Client: The target is a bacterial HTH arsR-type domain-containing protein, with the sequence MTKEFADLAKFLRVAGEDNRLKILCILKDGEHCVCEIVDNLDLPQNLISTHLKALKELKLVESRKEWKKVYYSVNKKTFKKYNSLLTNFLKNYE

The starting minibinder is SDEEDEEAFERAFLVFGFSFLLETNDPAEAIKKAFELMEKIIERYSNGDDPDFKEFFEELMKED

Backbone model:
């Protein structure tokens, strides 16, 4: 099996964790700073920051710094890439 | 276990639904596409003799 299939499975595992998926849903409509994400979730800020780090490591989110705040947004290109790869993987084995 | 397999499938379905919603901005279309992918994953899981899918599924079931 190729490394691509392992990466696709890791993508689904990381993005699909309950709290990380909730964070992604908050970010769907636009970028937010960590404080705004905390306001929407009943979770400690340090846990949310840890989840954002995991998402960023797989390039599922992007960040930018503006003054004293860090803003996060969904990287739609990454999600499209993994969906296309997985769709092609399943088609090729039909 | 069967419960862990179902949780892994549910996790995958939710991510597919989210990903297709990002692309289409149409919840009905996103759900339809997510189900189509899930049908193929379940079919491959049921066959049992696909070494590529076996490795894929093992990685999907790992914990953080």
């Amino acid at each position: 099996m190729t490394k691509e299939f392992a990466d696709l499975a890791k993508f689904l595992r990381v993005a699909g964790e309950d709290n990380r998926l909730k964070i992604l849903c908050i970010l769907k409509d636009g970028e937010h700073c960590v404080c705004e994400i905390v306001d929407n979730l009943d979770l400690p800020q340090n846990l949310i920051s840890t989840h954002l780090k995991a998402l960023k490591e797989l390039k599922l989110v992007e960040s930018r710094k503006e003054w004293k705040k860090v803003y996060y947004s969904v990287n739609k290109k990454t999600f499209k890439k993994y969906n296309s790869l997985l769709t092609n993987f399943l088609k090729n084995y039909e | 276990s069967d419960e862990e397999d179902e949780e892994a499938f549910e996790r995958a379905f939710l991510v597919f639904g989210f990903s297709f919603l990002l692309e289409t901005n149409d919840p009905a279309e996103a759900i339809k596409k997510a189900f189509e992918l899930m049908e193929k994953i379940i079919e491959r899981y049921s066959n049992g003799d696909d070494p590529d899918f076996k490795e894929f599924f093992e990685e999907l079931m790992k914990e953080d």

Consultant: Every structure and binding outcome we discuss is a computed prediction, with no measurement behind it.

Client: The first round is R11M. The binder's Arg11, in helix 1, lies against the target's Arg13 and Gly16. Is the predicted effect on affinity positive, negative or null?

Consultant: Null, so the starting design remains the incumbent. Met11 keeps Gly16 and lets go of Arg13, while small contacts appear elsewhere. Arginine's charge seems dispensable here.

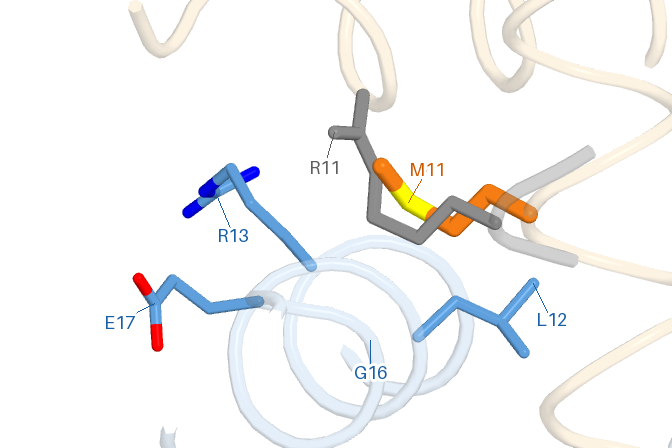
R11M near the target's Leu12, Arg13, Gly16 and Glu17, with the old side chain in gray, the new one in orange and target residues in blue. These views use one predicted model apiece and draw its polar contacts as dashes; the text goes by what most predictions agree on, which may be fewer bonds.

Client: In helix 3, the binder's Asp52 touches the target's Met1 and Phe5. Is D52F expected to keep, gain or lose binding?

Consultant: It is likely to gain, and it becomes the incumbent. Phe52 holds both contacts and reaches the target's Phe89 too. Elsewhere, the binder's Phe16 meets the target's Asn83, and its Lys40 leaves the target's Leu90. An aromatic ring probably suits these oily neighbors better than a carboxylate, which is costly to shield from water.

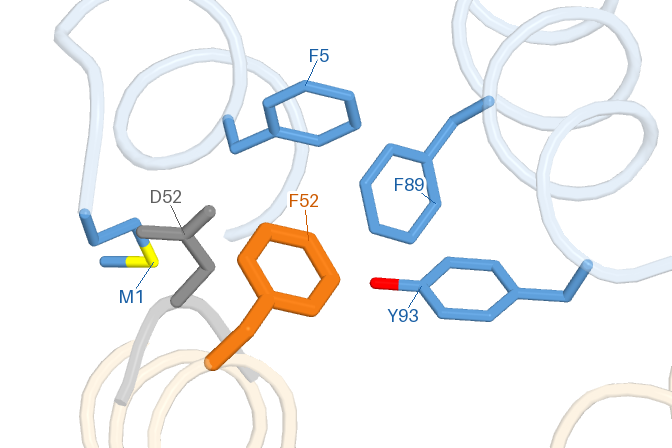
D52F with the target's Met1, Phe5, Phe89 and Tyr93.

Client: Leu14, in the binder's helix 1, rests on the target's Leu21. Which direction does predicted binding move with L14N?

Consultant: It stays about flat, and the incumbent stands. Asn14 still touches that leucine. Since a polar side chain does about as well, the contact probably owes little to burying hydrophobic surface.

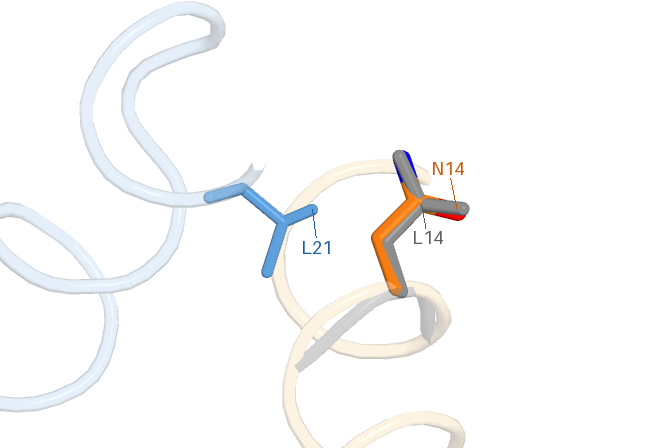
L14N beside the target's Leu21.

Client: Leu60, in the binder's helix 3, sits against the target's Leu12 and Arg13. For L60E, indicate the direction of any change in modelled binding.

Consultant: Downward, so the swap is dropped. Glu60 keeps Leu12 but loses Arg13, forming no salt bridge with it. The binder's Phe52 and Phe56 also lose the target's Met1, and its Asn25 loses a hydrogen bond to the target's Lys28. I infer that this spot needs nonpolar packing, even with a positive charge nearby.

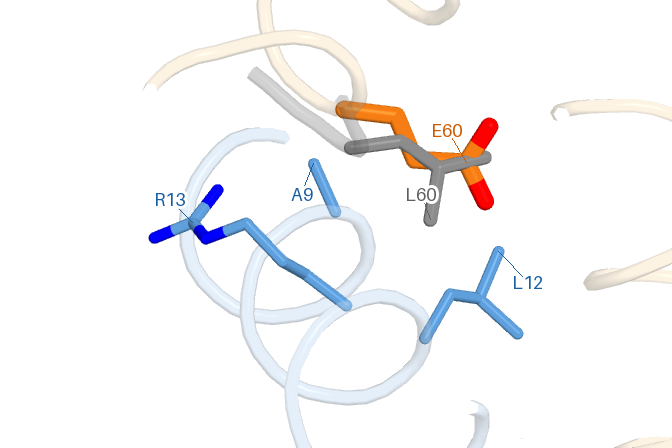
L60E with the target's Ala9, Leu12 and Arg13.

Client: Glu63, in the binder's tail, only grazes the target's Arg13. Any predicted binding penalty from E63Q?

Consultant: None, and no bonus either, so the incumbent stays. Gln63 has no lasting contact with the target, though the binder's Asp50 now touches the target's Tyr93. A charge this loosely engaged seems to contribute little.

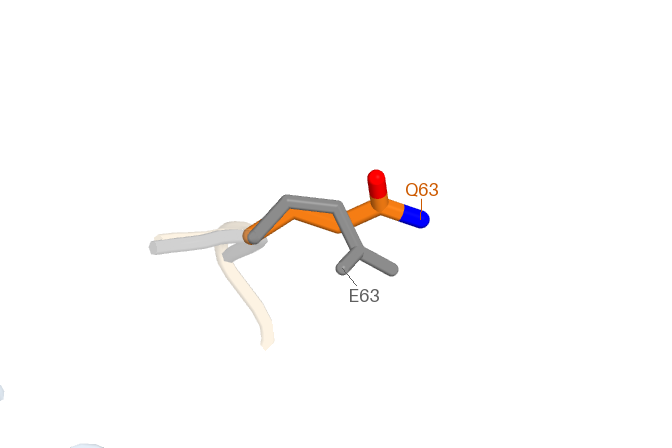
E63Q, with no target residue near enough to draw.

Client: Asn25, in the loop after the binder's helix 1, hydrogen-bonds to the target's Lys28. How does N25Y fare against the incumbent in the predictions?

Consultant: Far worse, and it is discarded. The variant cannot be placed reliably on the target, so there are no new contacts to interpret. The bulky ring may forfeit the hydrogen bond or disturb the loop, since asparagine often supports turns that other residues handle poorly.

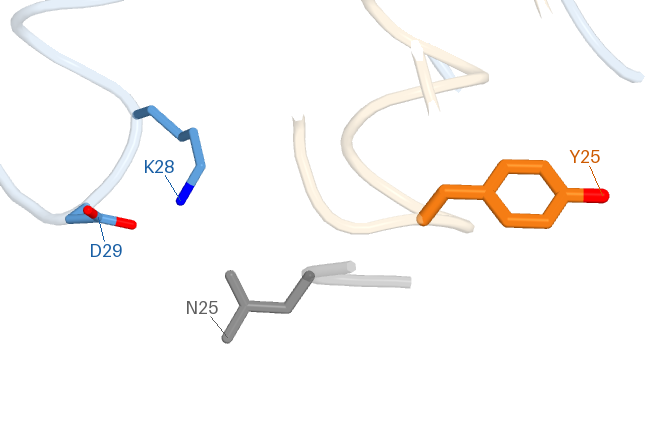
N25Y laid onto the earlier design's pose, near the target's Lys28 and Asp29.

Client: The binder's Phe18, in helix 1, nestles among the target's Leu21, Leu24, Cys25, Lys28 and Phe79. Is the computed effect of F18Y positive, negative or null?

Consultant: Null, and Phe18 stays. Tyr18 gives up Lys28, keeps the other neighbors and hydrogen-bonds to the backbone of the target's Leu24. The ring probably does most of the work, with the new bond roughly repaying the cost of taking a hydroxyl out of water.

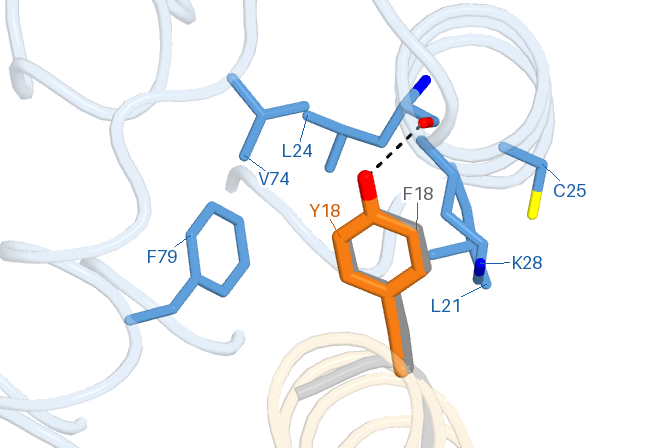
F18Y among the target's Leu21, Leu24, Cys25, Lys28, Val74 and Phe79.

Client: Glu59, in the binder's helix 3, touches the target's Met1 and Ala9, and holds its Arg13 by a salt bridge and a backbone hydrogen bond. Should we expect E59Q to keep, gain or lose binding?

Consultant: It is likely to keep it, leaving the incumbent in place. Gln59 retains Met1 and the backbone hydrogen bond, but loses Ala9 and the salt bridge. That ion pair seems worth little, as is common where water competes for both charges.

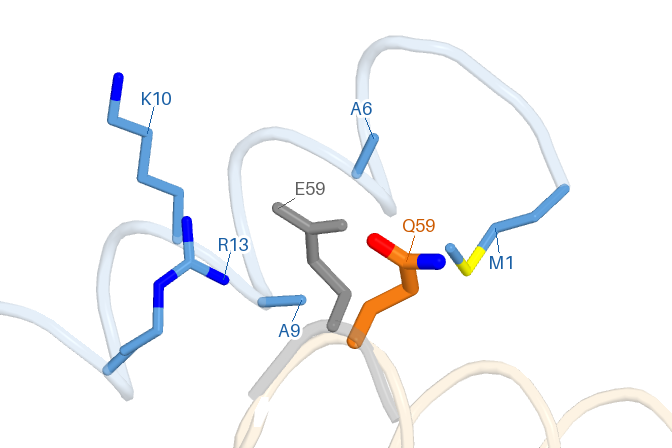
E59Q with the target's Met1, Ala6, Ala9, Lys10 and Arg13.

Client: Val15, in the binder's helix 1, fits against the target's Phe11, Leu12 and Ala15. Which way does modelled binding move with V15L?

Consultant: Steeply downward, so Val15 stays. No trustworthy bound arrangement emerges. Leucine is also hydrophobic, but it is longer and branches farther out, so my guess is that it overfills a snug site.

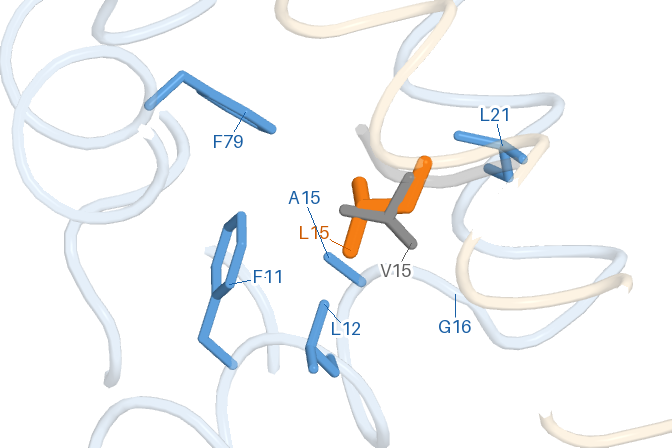
V15L with the target's Phe11, Leu12, Ala15, Gly16, Leu21 and Phe79.

Client: The binder's Leu37, in helix 2, contacts the target's Leu86. What direction of change in binding, if any, is predicted for L37M?

Consultant: No real change, and the swap is not kept. Met37 holds Leu86 and extends to the target's Thr87, while the binder's Ser19 and Phe20 touch the target's Asn83. Either nonpolar side chain seems adequate, and more contacts need not mean tighter predicted binding.

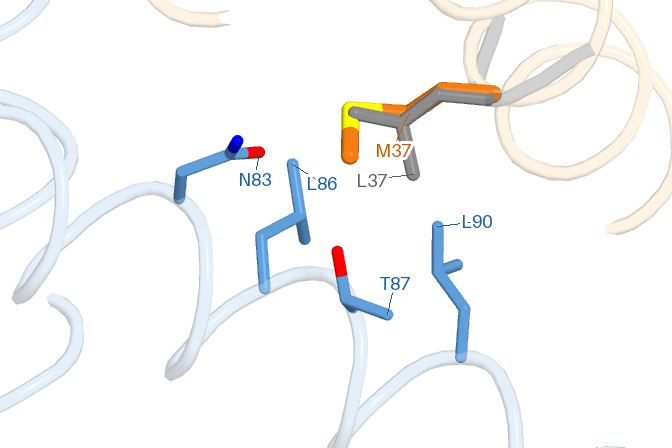
L37M with the target's Asn83, Leu86, Thr87 and Leu90.

Client: In the incumbent, the binder's Arg11 lies against the target's Leu12 and Gly16. Any computed binding penalty from R11Y?

Consultant: None; it's a bonus, and Tyr11 joins Phe52 in the new incumbent. The ring lies against the target's Arg13 and Gly16. Farther along helix 1, the binder's Ser19 gains hydrogen bonds to the target's Asn83 and Phe79 backbone, and its Phe20 meets Asn83. The binder's Phe52 and Glu55 lose the target's Met1, and its Glu59 loses the salt bridge.

Methionine made no difference here, so removing the charge is probably not enough. A flat ring may cover the surface that glycine leaves open, though the gain could also come from the shifts around Ser19.

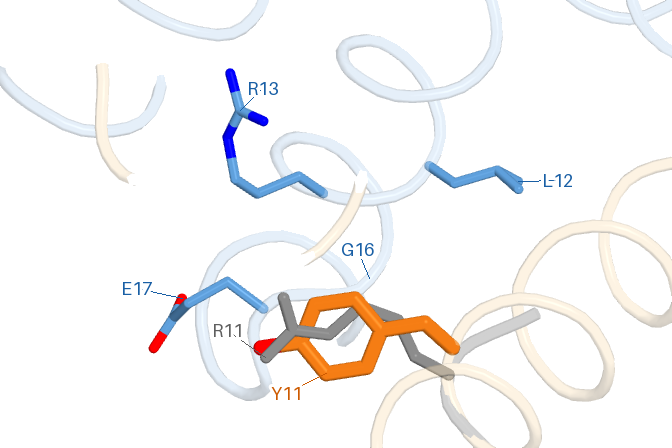
R11Y with the target's Leu12, Arg13, Gly16 and Glu17.

Client: Met38, in the binder's helix 2, makes no lasting contact with the target. How is M38A predicted to fare against the incumbent?

Consultant: Far worse, with no dependable placement on the target, and it is set aside. Interface contacts don't explain this. Methionine may fill the binder's own core, where alanine would leave a cavity and unsettle the helices.

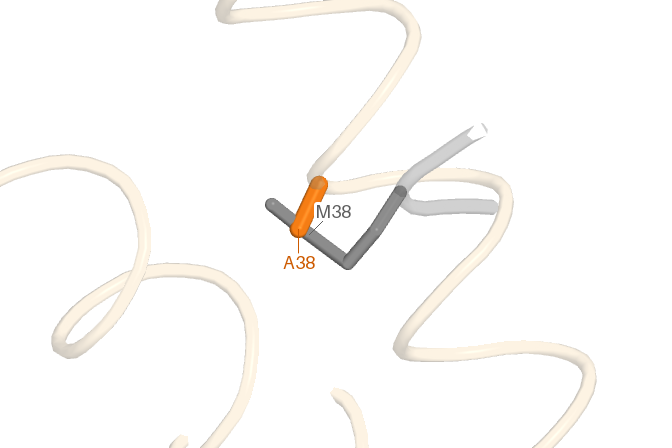
M38A, with no target residue close enough to be shown.

Client: Phe56, in the binder's helix 3, touches the target's Met1, Leu8, Ala9 and Leu12. Is the modelled effect of F56Y positive, negative or null?

Consultant: Strongly negative, so Phe56 stays. Tyr56 loses Met1 and keeps the rest. The binder's Tyr11 also loses the target's Arg13, and its Phe20 loses the target's Asn83, while helix 2 rearranges its contacts with the target's Leu90. Unlike at binder position 18, the hydroxyl finds no hydrogen-bond partner on the target, so it is probably unwelcome in this nonpolar patch.

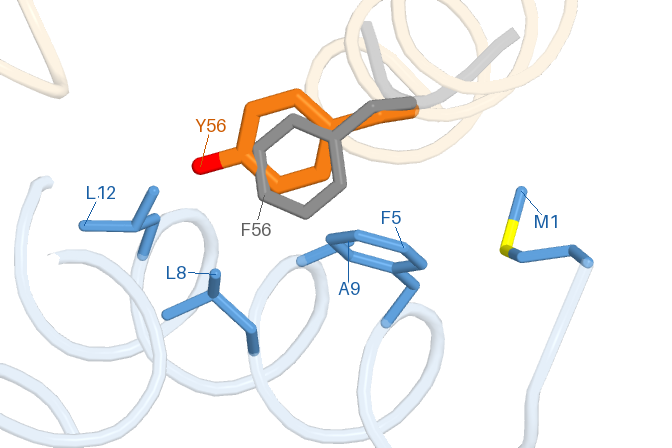
F56Y with the target's Met1, Phe5, Leu8, Ala9 and Leu12.

Client: The binder's Lys40, in helix 2, leans on the target's Leu90 and forms a salt bridge with its Glu94. Is K40R expected to keep, gain or lose binding?

Consultant: It is likely to keep it, and the incumbent stands. Arg40 preserves both interactions and lies more closely against Glu94. Either residue offers a long stem with a positive tip, which may be why they perform alike.

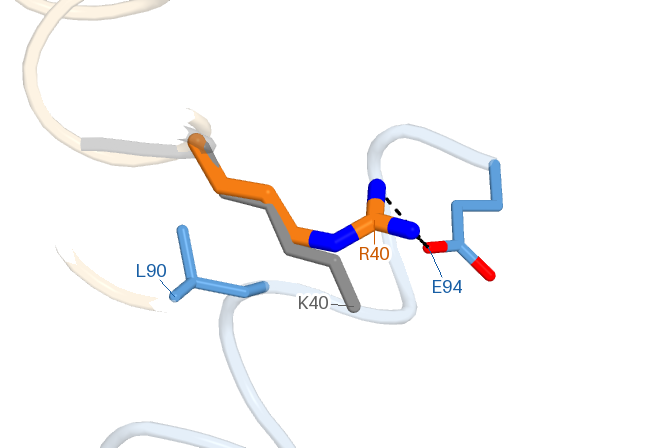
K40R with the target's Leu90 and Glu94.

Client: Leu22, in the binder's helix 1, sits against the target's Val74, Lys76 and Phe79. Where does predicted binding go with L22Y?

Consultant: Sharply downward, and the swap is dropped. The variant settles into no credible position on the target. A large, rigid ring with a polar tip may not fit where leucine does.

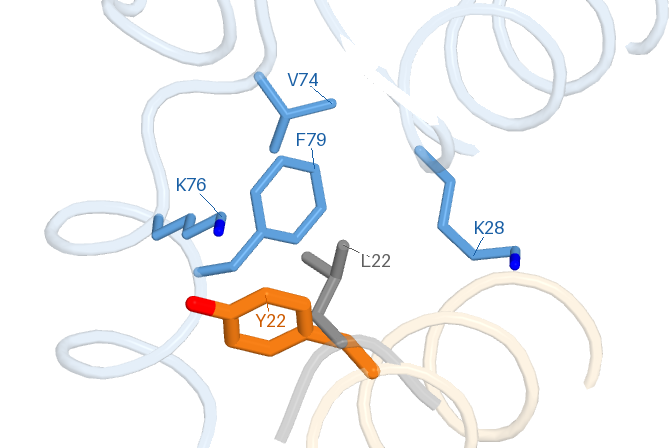
L22Y with the target's Lys28, Val74, Lys76 and Phe79.

Client: L22D replaces that same leucine, beside the target's Val74, Lys76 and Phe79. Indicate the direction of any change in computed binding.

Consultant: Far downward, again without a reliable complex, so Leu22 stays. Aspartate is small, so bulk cannot explain both results, and the nearby lysine offers no apparent rescue. The site seems to need a side chain that is both nonpolar and moderate in size.

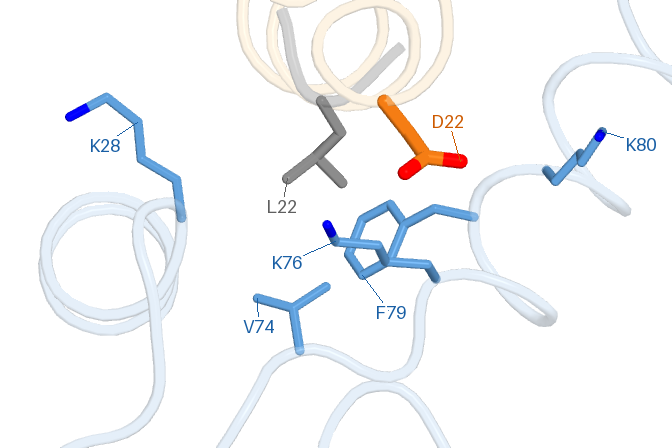
L22D with the target's Lys28, Val74, Lys76, Phe79 and Lys80.

Client: Which design comes out best overall?

Consultant: The one carrying R11Y/D52F, which is predicted to bind far better than the start and has a confidently modelled interface. Its sequence is SDEEDEEAFEYAFLVFGFSFLLETNDPAEAIKKAFELMEKIIERYSNGDDPFFKEFFEELMKED

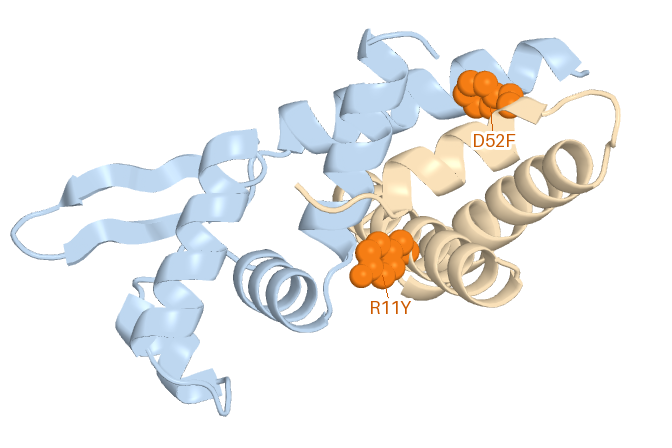
The whole final complex, with the target in pale blue, the binder in pale orange and the side chains changed by R11Y/D52F as orange spheres.

Client: So what does this target want from a binder?

Consultant: The predictions favor closely fitted nonpolar packing. On the binder's helix 1, that means a compact valine at 15 against the target's Phe11, Leu12 and Ala15, phenylalanine or tyrosine at 18 by the target's Leu21 and Leu24, and leucine at 22 by its Val74 and Phe79. On helix 3, they favor phenylalanine at 56 and leucine at 60 around the target's Leu12. The gains come from aromatic rings replacing charged residues: Phe52 by the target's Phe5 and Phe89, and Tyr11 over its Arg13 and Gly16.

They also favor keeping the binder's Asn25, which hydrogen-bonds to the target's Lys28, and Met38, which may support the fold. Binder positions 14, 37, 40, 59 and 63 tolerate the swaps tried, though the one at 40 preserves the positive charge. The things to avoid are extra bulk at 15, 22 or 25, a hydroxyl at 56, a much smaller residue at 38, and an acid at 22 or 60, however inviting the target's nearby positive charges look.